Q: The target is nucleoside diphosphate kinase: MEKTFLMVKPDGVQRNLIGEIVSRFEKKGFQLAGAKLMSIPTELAEQHYGEHKERPFFGELVEFITSGPVFAMVWQGENVISTARLMMGATNPKDALPGTIRGDFGVTVGKNIIHGSDSPESAVREIGLFFKETELVEYTKLVNEWIY

The starting nanobody, numbered sequentially rather than by an antibody scheme, is: EVQLVESGGGVVQPGGSLRLSCAASGFILSSYALHWVRQAPGKGPEWVSSISGSGKYKLYADSVKGRFTISRDNSKNTLYLQMNSLRPEDTALYYCARTAIFYVDGPHGTFIFEYSSQGTLVTVSS

Here is the predicted structure of the unmutated complex.
């Protein structure tokens, strides 16, 4: 079953949006496989953004994502990568539709609340960076016969 | 209101030096990366250098590495660009900018300057 990495960024945590975001993905019918509140070490942030290390915005990305705690998550379900990105909304909140996380709660693109993996390859990499295998939980979600 | 005002431009001979300053107000300076951008006559904007909010990360375009040094003094709300070993191709309107918009959905990011100054002319000629 497909897994994705989602992360409530420091702005989303400070704005008390963790509960709302978790509720949306649970109500959609996705299965939570891992979650933790964490402070991202600088070295991990540099690895996460490593392909941008020569870009003008690299330092700003690293310093933003390490500026406060994040809520890191792994969700699983059918087409979870693409569906989660639809539920997040357009990257710039002013372009995000009502009903999406960014459309409902975001104001500026620099404070756009949440990160989600953009491909299966990115999801595997990001899950491996942020979670140990022991932090992921495999279980049967008993209500699946009512969702699928 | 966010304001960025630059100074220090002028005319220098090749091999000379100039120091540009950018006075910033209306925001918490240490929370934002700051940038120098230049625009030569008849050309589009060219990114020159960036410094993170803390000053820890400094980046330079390949064309200026080893010759230019970016710095900031957050207590004075000022960004600097020390330009050494200037060349005729460094002739441009130089302006400072604040990164207002960067976001990463996965491995890709978008980089947009939300606020920029008007510019100070640097001319390098014999």
């Amino acid at each position: 079953m497909e897994k994705t990495f989602l992360m409530v960024k420091p702005d989303g945590v400070q704005r008390n949006l963790i509960g709302e975001i978790v509720s949306r993905f649970e109500k959609k019918g996705f299965q939570l496989a891992g979650a933790k509140l964490m402070s991202i070490p600088t070295e991990l942030a540099e690895q996460h953004y490593g392909e941008h290390k020569e870009r003008p915005f690299f330092g700003e990305l690293v310093e933003f994502i390490t500026s406060g705690p994040v809520f890191a998550m792994v969700w699983q379900g059918e087409n979870v990568i693409s569906t989660a990105r639809l539920m997040m909304g357009a990257t710039n909140p002013k372009d995000a539709l009502p009903g999406t996380i960014r459309g409902d709660f975001g104001v500026t693109v620099g404070k756009n609340i949440i990160h989600g993996s953009d491909s299966p390859e990115s999801a595997v990499r990001e899950i491996g960076l942020f979670f140990k295998e022991t932090e992921l939980v495999e279980y049967t979600k008993l209500v699946n016969e009512w969702i699928y | 209101e966010v304001q960025l005002v630059e100074s220090g431009g002028g005319v220098v001979q090749p091999g000379g030096s100039l120091r540009l300053s950018c006075a910033a107000s209306g925001f918490i300076l240490s929370s934002y990366a700051l940038h120098w951008v230049r625009q030569a006559p008849g050309k589009g904007p060219e990114w020159v250098s960036s410094i993170s909010g803390s000053g820890k990360y400094k980046l330079y375009a390949d064309s200026v590495k080893g010759r230019f040094t970016i710095s900031r003094d957050n207590s004075k709300n000022t960004l600097y660009l020390q330009m050494n070993s200037l060349r005729p191709e460094d002739t441009a309107l130089y302006y400072c900018a604040r990164t207002a918009i960067f976001y990463v959905d996965g491995p890709h990011g978008t980089f947009i300057f939300e606020y920029s100054s008007q510019g100070t002319l640097v001319t390098v000629s014999s």

A: All structures and binding outcomes here are computed, with no experiment behind them.

Q: Binder Ala33 rests on target Glu60, Tyr57 hydrogen-bonds to target Glu46 and covers the neighbouring helix, and Pro107 makes a backbone hydrogen bond to target His52. How does p.Ala33Val + p.Tyr57Asp + p.Pro107Glu look for binding?

A: Poor; predicted binding deteriorates. No reliable pose emerges, though adding carboxylates near an acidic surface may contribute.

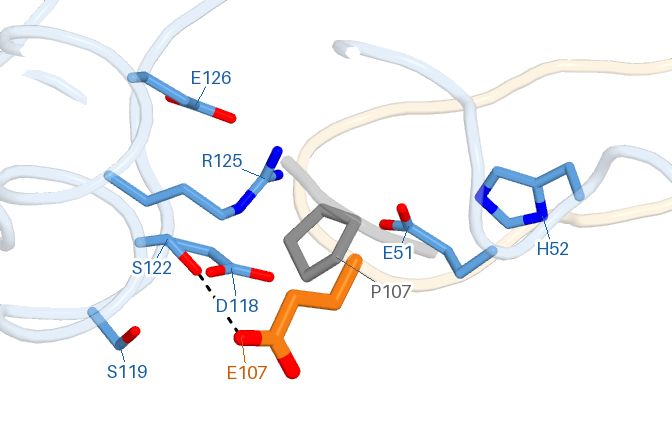
The p.Pro107Glu site, with the old side chain gray, the new one orange, and target residues including Glu51, His52 and Asp118 blue. These views use one predicted model apiece and draw its polar contacts as dashes; a bond that most other predictions lack is treated as absent in the text.

Q: Would p.Ala33Gly alone, removing the CDR1 methyl group beside target Glu60, make a stronger or a weaker candidate?

A: Far stronger, the prediction suggests, and it becomes the working design. The backbone of Gly33 hydrogen-bonds to target Glu60, while binder Leu59 gains packing against target Glu54 and Arg55. Losing the methyl probably allows a closer approach.

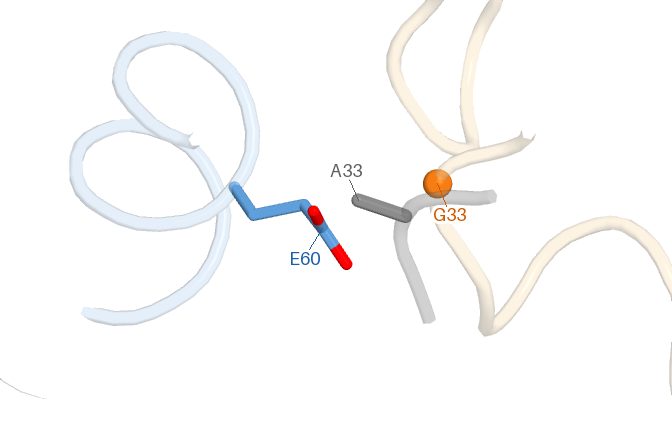
The p.Ala33Gly site with target Glu60.

Q: In CDR3, Phe102 lies against target Phe57, Glu60 and Leu61, and Phe111 against target Pro56 and Phe57. Does changing both along with that glycine, in p.Gly33Val + p.Phe102Asp + p.Phe111Met, render the binder less effective?

A: Yes, far less effective in the prediction, with no trustworthy pose. Valine may crowd target Glu60 and aspartate may suit the hydrophobic patch poorly, but neither effect is isolated.

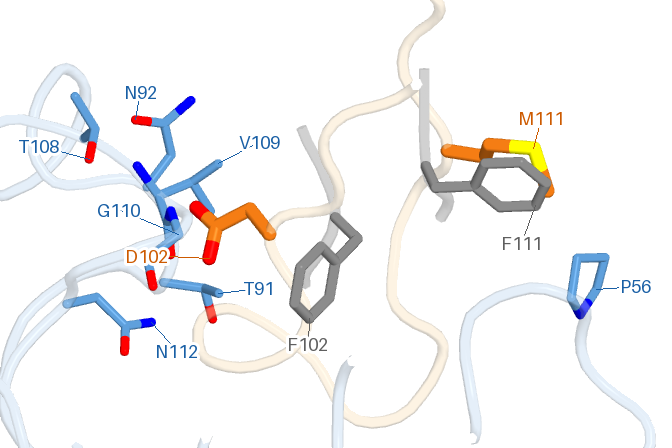
The p.Phe102Asp + p.Phe111Met sites, overlaid on the earlier pose, with target Pro56, Thr91 and Val109.

Q: Beside binder Phe102, Tyr103 touches target Thr91 and Val109, and Gly106 makes a backbone hydrogen bond to target His52. Comment on whether p.Phe102Asn + p.Tyr103Phe + p.Gly106Arg favours or disfavours binding.

A: It disfavours predicted binding. Asn102 meets target Thr91, Phe103 moves to target Tyr49, and Arg106 makes a backbone hydrogen bond to target Asp118. Binder Ile101 takes over the patch at target Phe57 and Leu61, which binder Val104 leaves, suggesting a less favourable loop arrangement.

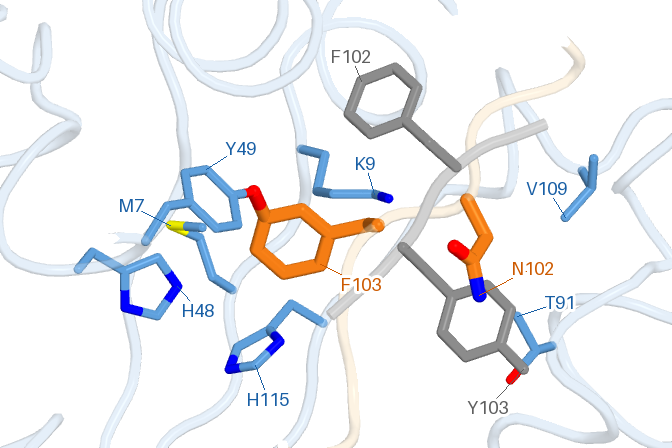
The p.Phe102Asn + p.Tyr103Phe sites, with the old binder overlaid on the new pose, near target Tyr49 and Thr91.

Q: Binder Tyr32 grazes target Glu60, Ile101 touches target Val109, and Ile112 has no lasting contact. How does p.Tyr32Ser + p.Ile101Gly + p.Ile112Glu look?

A: Promising: modelled binding improves, and all three substitutions enter the working design. Ser32 still only grazes target Glu60, and the other two make no consistent contact, so the contacts leave the gain unexplained.

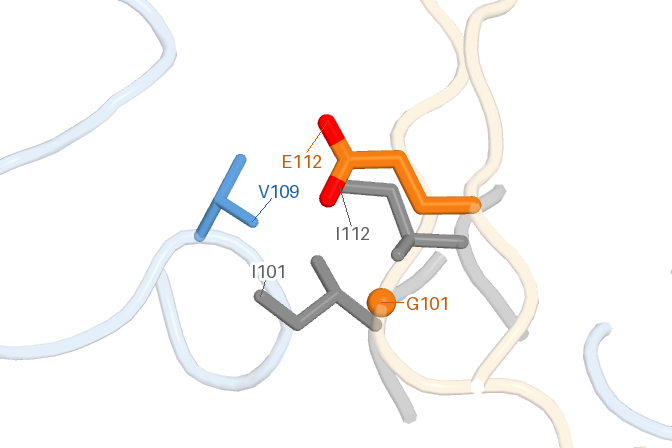
The p.Ile101Gly + p.Ile112Glu sites with target Val109.

Q: Binder Tyr103 covers target Thr91 and Val109, Gly109 makes a backbone hydrogen bond to target Arg55, and Phe111 covers target Pro56 and Phe57. Would p.Tyr103Ala + p.Gly109Ser + p.Phe111Ile be stronger or weaker?

A: Neither; it is predicted to be equivalent and is not kept. Ala103 retains target Val109, Ile111 retains target Phe57, and Ser109 hydrogen-bonds to target Arg55. Gains elsewhere, including a salt bridge from binder Asp105 to target Arg102, may offset the lost packing.

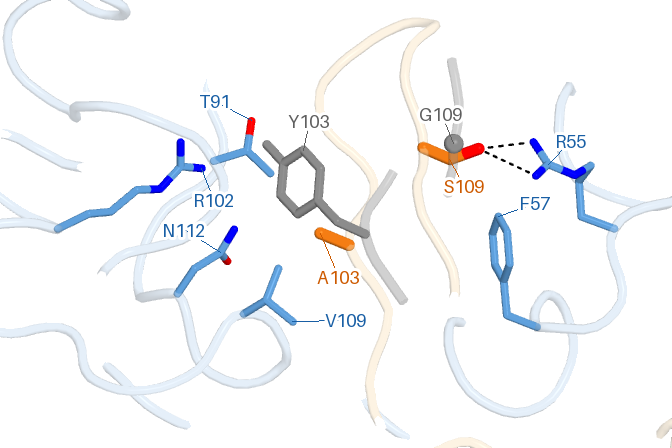
The p.Tyr103Ala + p.Gly109Ser sites with target Arg55, Phe57, Thr91 and Val109.

Q: In CDR2, Tyr57 hydrogen-bonds to target Glu46 and lies across target Phe58, Gly59, Val62 and Glu63. Does p.Tyr57Arg render the binder less effective?

A: Yes, it is expected to be less effective. Arginine forms a salt bridge with target Glu46 but packs only against target Gly59 and Val62. The charge pair apparently cannot replace the ring's broad coverage.

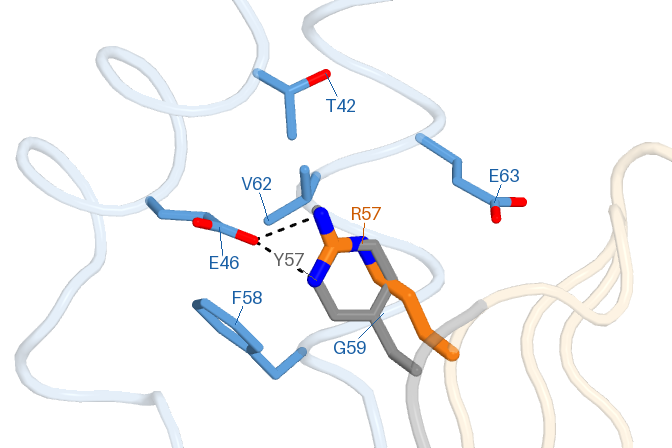
The p.Tyr57Arg site with target Glu46, Gly59 and Val62.

Q: Binder Ser32 skims target Glu60, Tyr57 spans that helical surface, and Thr99 hydrogen-bonds to target Glu60. Does p.Ser32Val + p.Tyr57Val + p.Thr99Ile favour or disfavour binding?

A: It disfavours binding, as modelled. Val32 has no stable contact, Val57 reaches only target Gly59, and Ile99 shifts to target Pro56 and Phe57. Target Glu60 gains a hydrogen bond from binder His35 but loses those from binder positions 33 and 99, which probably compounds the loss of the ring.

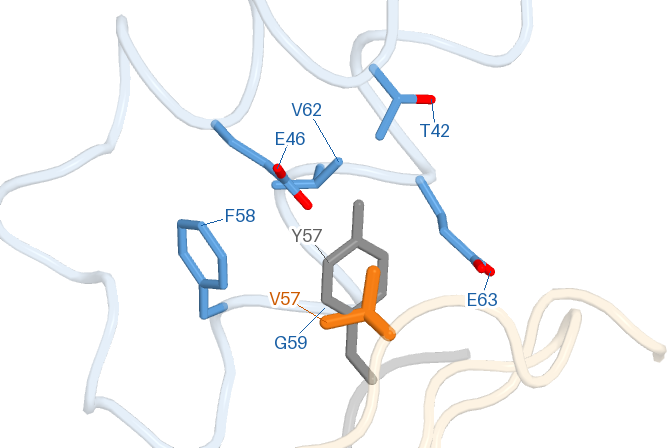
The p.Tyr57Val site with target Glu46, Gly59 and Val62.

Q: Binder Gly33 bonds to target Glu60, Lys56 brushes target Thr42, Glu46 and Glu63, and Tyr103 covers target Thr91 and Val109. How does p.Gly33Ser + p.Lys56Arg + p.Tyr103Ala look?

A: Poor; computed binding deteriorates. Ser33 touches target Glu60 without the backbone bond, Arg56 stays peripheral, and Ala103 keeps only target Thr91. Since Ala103 also appears in a neutral variant, serine is the likelier cause.

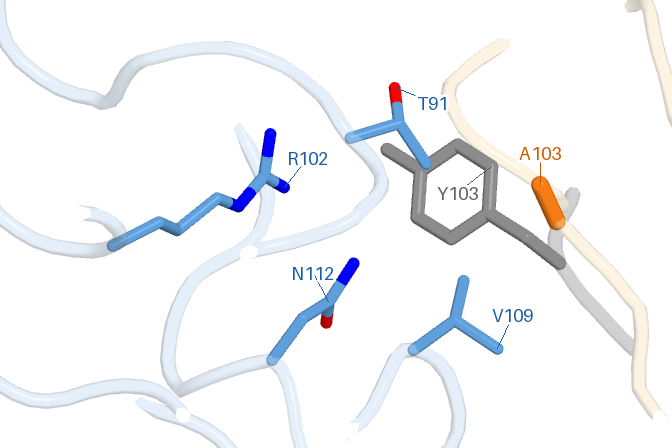
The p.Tyr103Ala site with target Thr91 and Val109.

Q: Binder Ser50 touches target Pro56, Gly101 has no regular partner, and Phe111 meets target Pro56 and Phe57. Would p.Ser50Thr + p.Gly101Ile + p.Phe111Ile be a stronger or a weaker candidate?

A: Stronger, by prediction, and this becomes the working design. Thr50 and Ile111 keep the same partners, while the restored Ile101 just brushes target Val109. The branched side chains may fit more snugly around target Pro56, but no single substitution can take the credit.

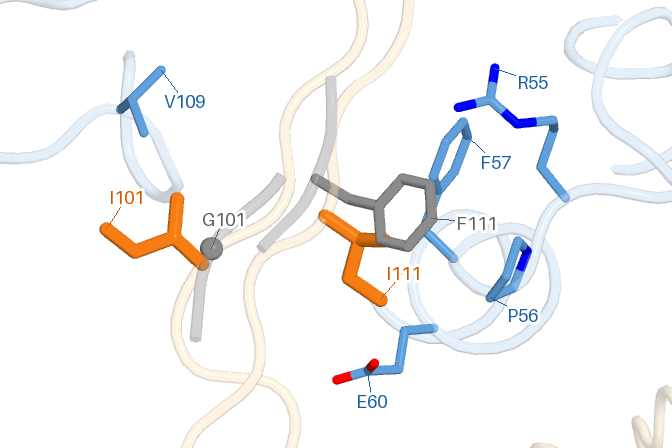
The p.Gly101Ile + p.Phe111Ile sites with target Pro56, Phe57 and Val109.

Q: Binder Ser32 grazes target Glu60, while Gly106 and Gly109 make backbone hydrogen bonds to target His52 and Arg55, respectively. Does p.Ser32Asp + p.Gly106Ala + p.Gly109Lys make the binder less effective?

A: Yes, predicted binding falls sharply. Both bonds vanish, and binder Val104 loses target His52 and Phe57. Asp32 stays marginal, Ala106 has no steady partner, and Lys109 only skims target Phe57. The glycines may permit a loop shape that larger residues resist.

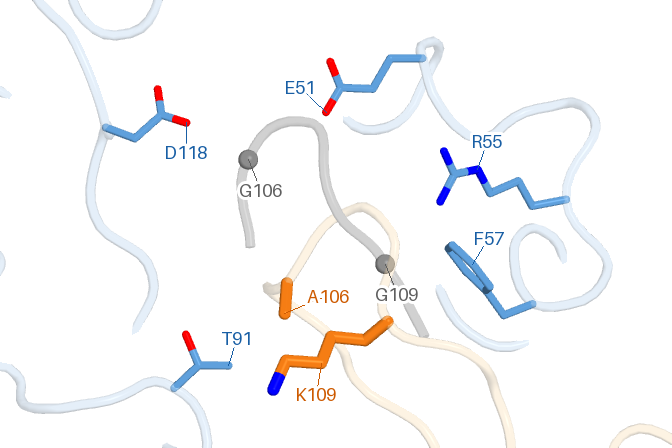
The p.Gly106Ala + p.Gly109Lys sites with target Glu51, Arg55 and Phe57.

Q: Binder Gly33 bonds to target Glu60, Thr50 touches target Pro56, and Tyr103 covers target Thr91 and Val109. Comment on whether p.Gly33Ala + p.Thr50Ser + p.Tyr103Thr favours binding.

A: It strongly disfavours modelled binding. Ala33 trades the backbone bond for packing, Ser50 keeps its partner, and Thr103 loses steady contact. Undoing the glycine plausibly contributes, alongside the missing ring.

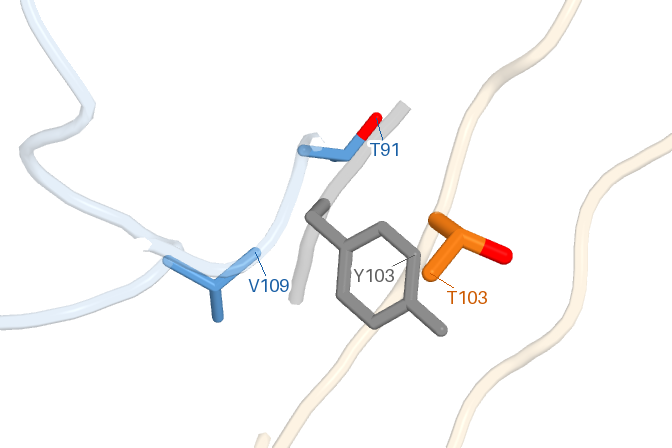
The p.Tyr103Thr site with target Thr91 and Val109.

Q: Binder Asp105 forms a salt bridge with target Arg85, and both hydrogen-bonds to and rests against target Thr91. How does p.Asp105Glu look?

A: Unremarkable, with predicted binding about unchanged, so aspartate stays. The longer glutamate keeps both polar links and adds a salt bridge to target Arg102, but loses the packing against target Thr91, perhaps an even trade.

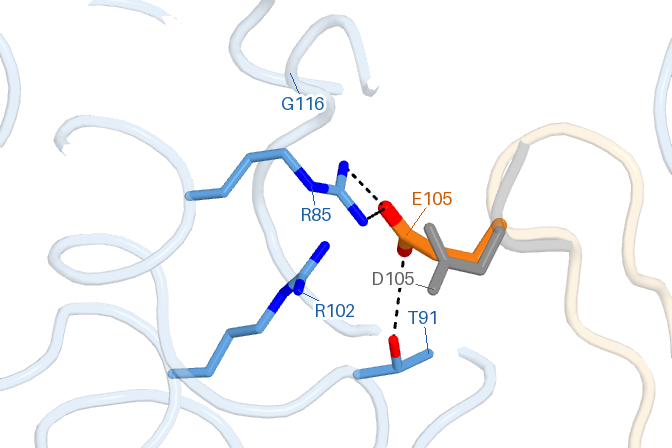
The p.Asp105Glu site with target Arg85, Thr91 and Arg102.

Q: Binder Gly33 and Gly53 make backbone hydrogen bonds to target Glu60 and Glu63, respectively, and Phe102 lies against target Phe57, Glu60 and Leu61. Would p.Gly33Ala + p.Gly53Pro + p.Phe102Tyr be stronger or weaker?

A: Neither; it seems equivalent in the prediction and is not adopted. Both backbone bonds go, Ala33 and Pro53 rest on target Glu60, and Tyr102 keeps the ring's contacts. Alanine at 33 is unfavourable on its own, so proline or tyrosine may compensate.

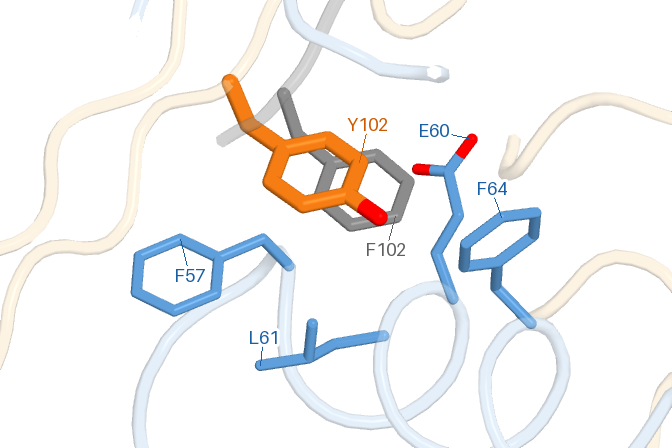
The p.Phe102Tyr site with target Phe57, Glu60, Leu61 and Phe64.

Q: Binder Thr50 touches target Pro56, Gly109 bonds to target Arg55, and Thr110 brushes target Arg55 and Phe57. Does p.Thr50Asp + p.Gly109Leu + p.Thr110Asp render the binder less effective?

A: Yes, far less effective, as computed. Asp50 hydrogen-bonds to the backbone of target Phe57, Leu109 moves to target His52 and Leu61, and Asp110 has no lasting contact. Binder Val104 also loses target Phe57. A buried charge and a displaced loop are both plausible costs.

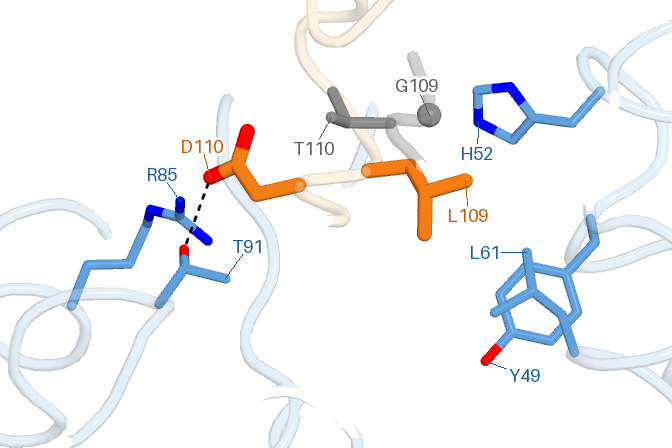
The p.Gly109Leu + p.Thr110Asp sites, with the old binder overlaid on the new pose, near target His52 and Leu61.

Q: Binder Ser31 skims target Glu60, Tyr57 holds target Glu46 and the neighbouring helix, and Tyr103 covers target Thr91 and Val109. Does p.Ser31Met + p.Tyr57Leu + p.Tyr103Phe favour or disfavour binding?

A: It heavily disfavours predicted binding, leaving no dependable pose to interpret. Losing Tyr57 is a reasonable suspect, since every variant replacing it fares worse.

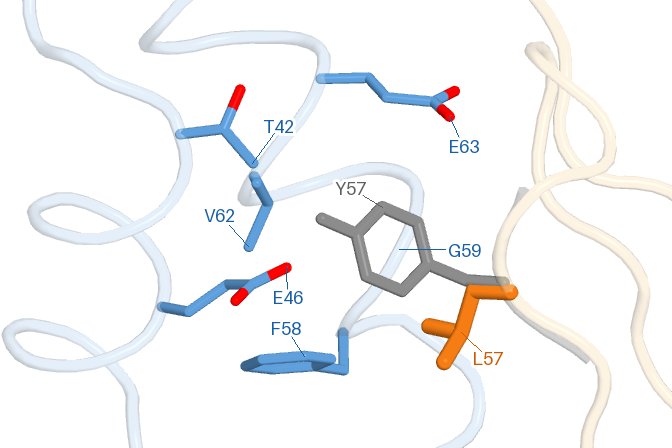
The p.Tyr57Leu site, overlaid on the earlier pose, with target Glu46, Phe58 and Val62.

Q: Which design ranks best overall?

A: The working design carrying p.Tyr32Ser + p.Ala33Gly + p.Ser50Thr + p.Phe111Ile + p.Ile112Glu, which has a confidently modelled interface and is predicted to bind far better than the start: EVQLVESGGGVVQPGGSLRLSCAASGFILSSSGLHWVRQAPGKGPEWVSTISGSGKYKLYADSVKGRFTISRDNSKNTLYLQMNSLRPEDTALYYCARTAIFYVDGPHGTIEFEYSSQGTLVTVSS

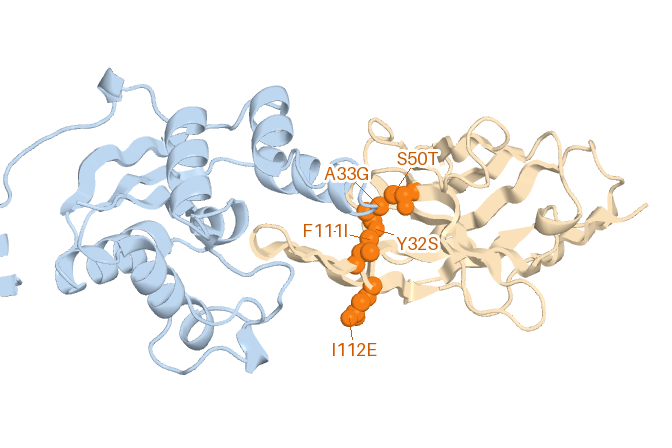
The final complex, with the target pale blue, the binder pale orange, and side chains differing from the start as orange spheres.

Q: What does this target want from a binder?

A: The predictions favour small, uncharged hydrogen-bonding partners along its acidic helix: binder Gly33 and Thr99 for target Glu60, and binder Ser52, Gly53 and Ser54 for target Glu63. They also favour tyrosine at binder position 57, covering that helix while reaching target Glu46.

The patch at target Pro56, Phe57 and Leu61 takes hydrophobic packing from binder Trp47, Thr50, Val104, Ile111 and an aromatic ring at 102. Binder glycines 106 and 109 supply backbone bonds, Tyr103 covers target Thr91 and Val109, and either acidic residue at binder position 105 pairs with target Arg85.

The predictions argue most directly against replacing binder Tyr57 or enlarging Gly33 without compensation. From combined substitutions only, they also discourage aspartate at binder positions 50 and 102, replacing Gly106, and bulky side chains at 109.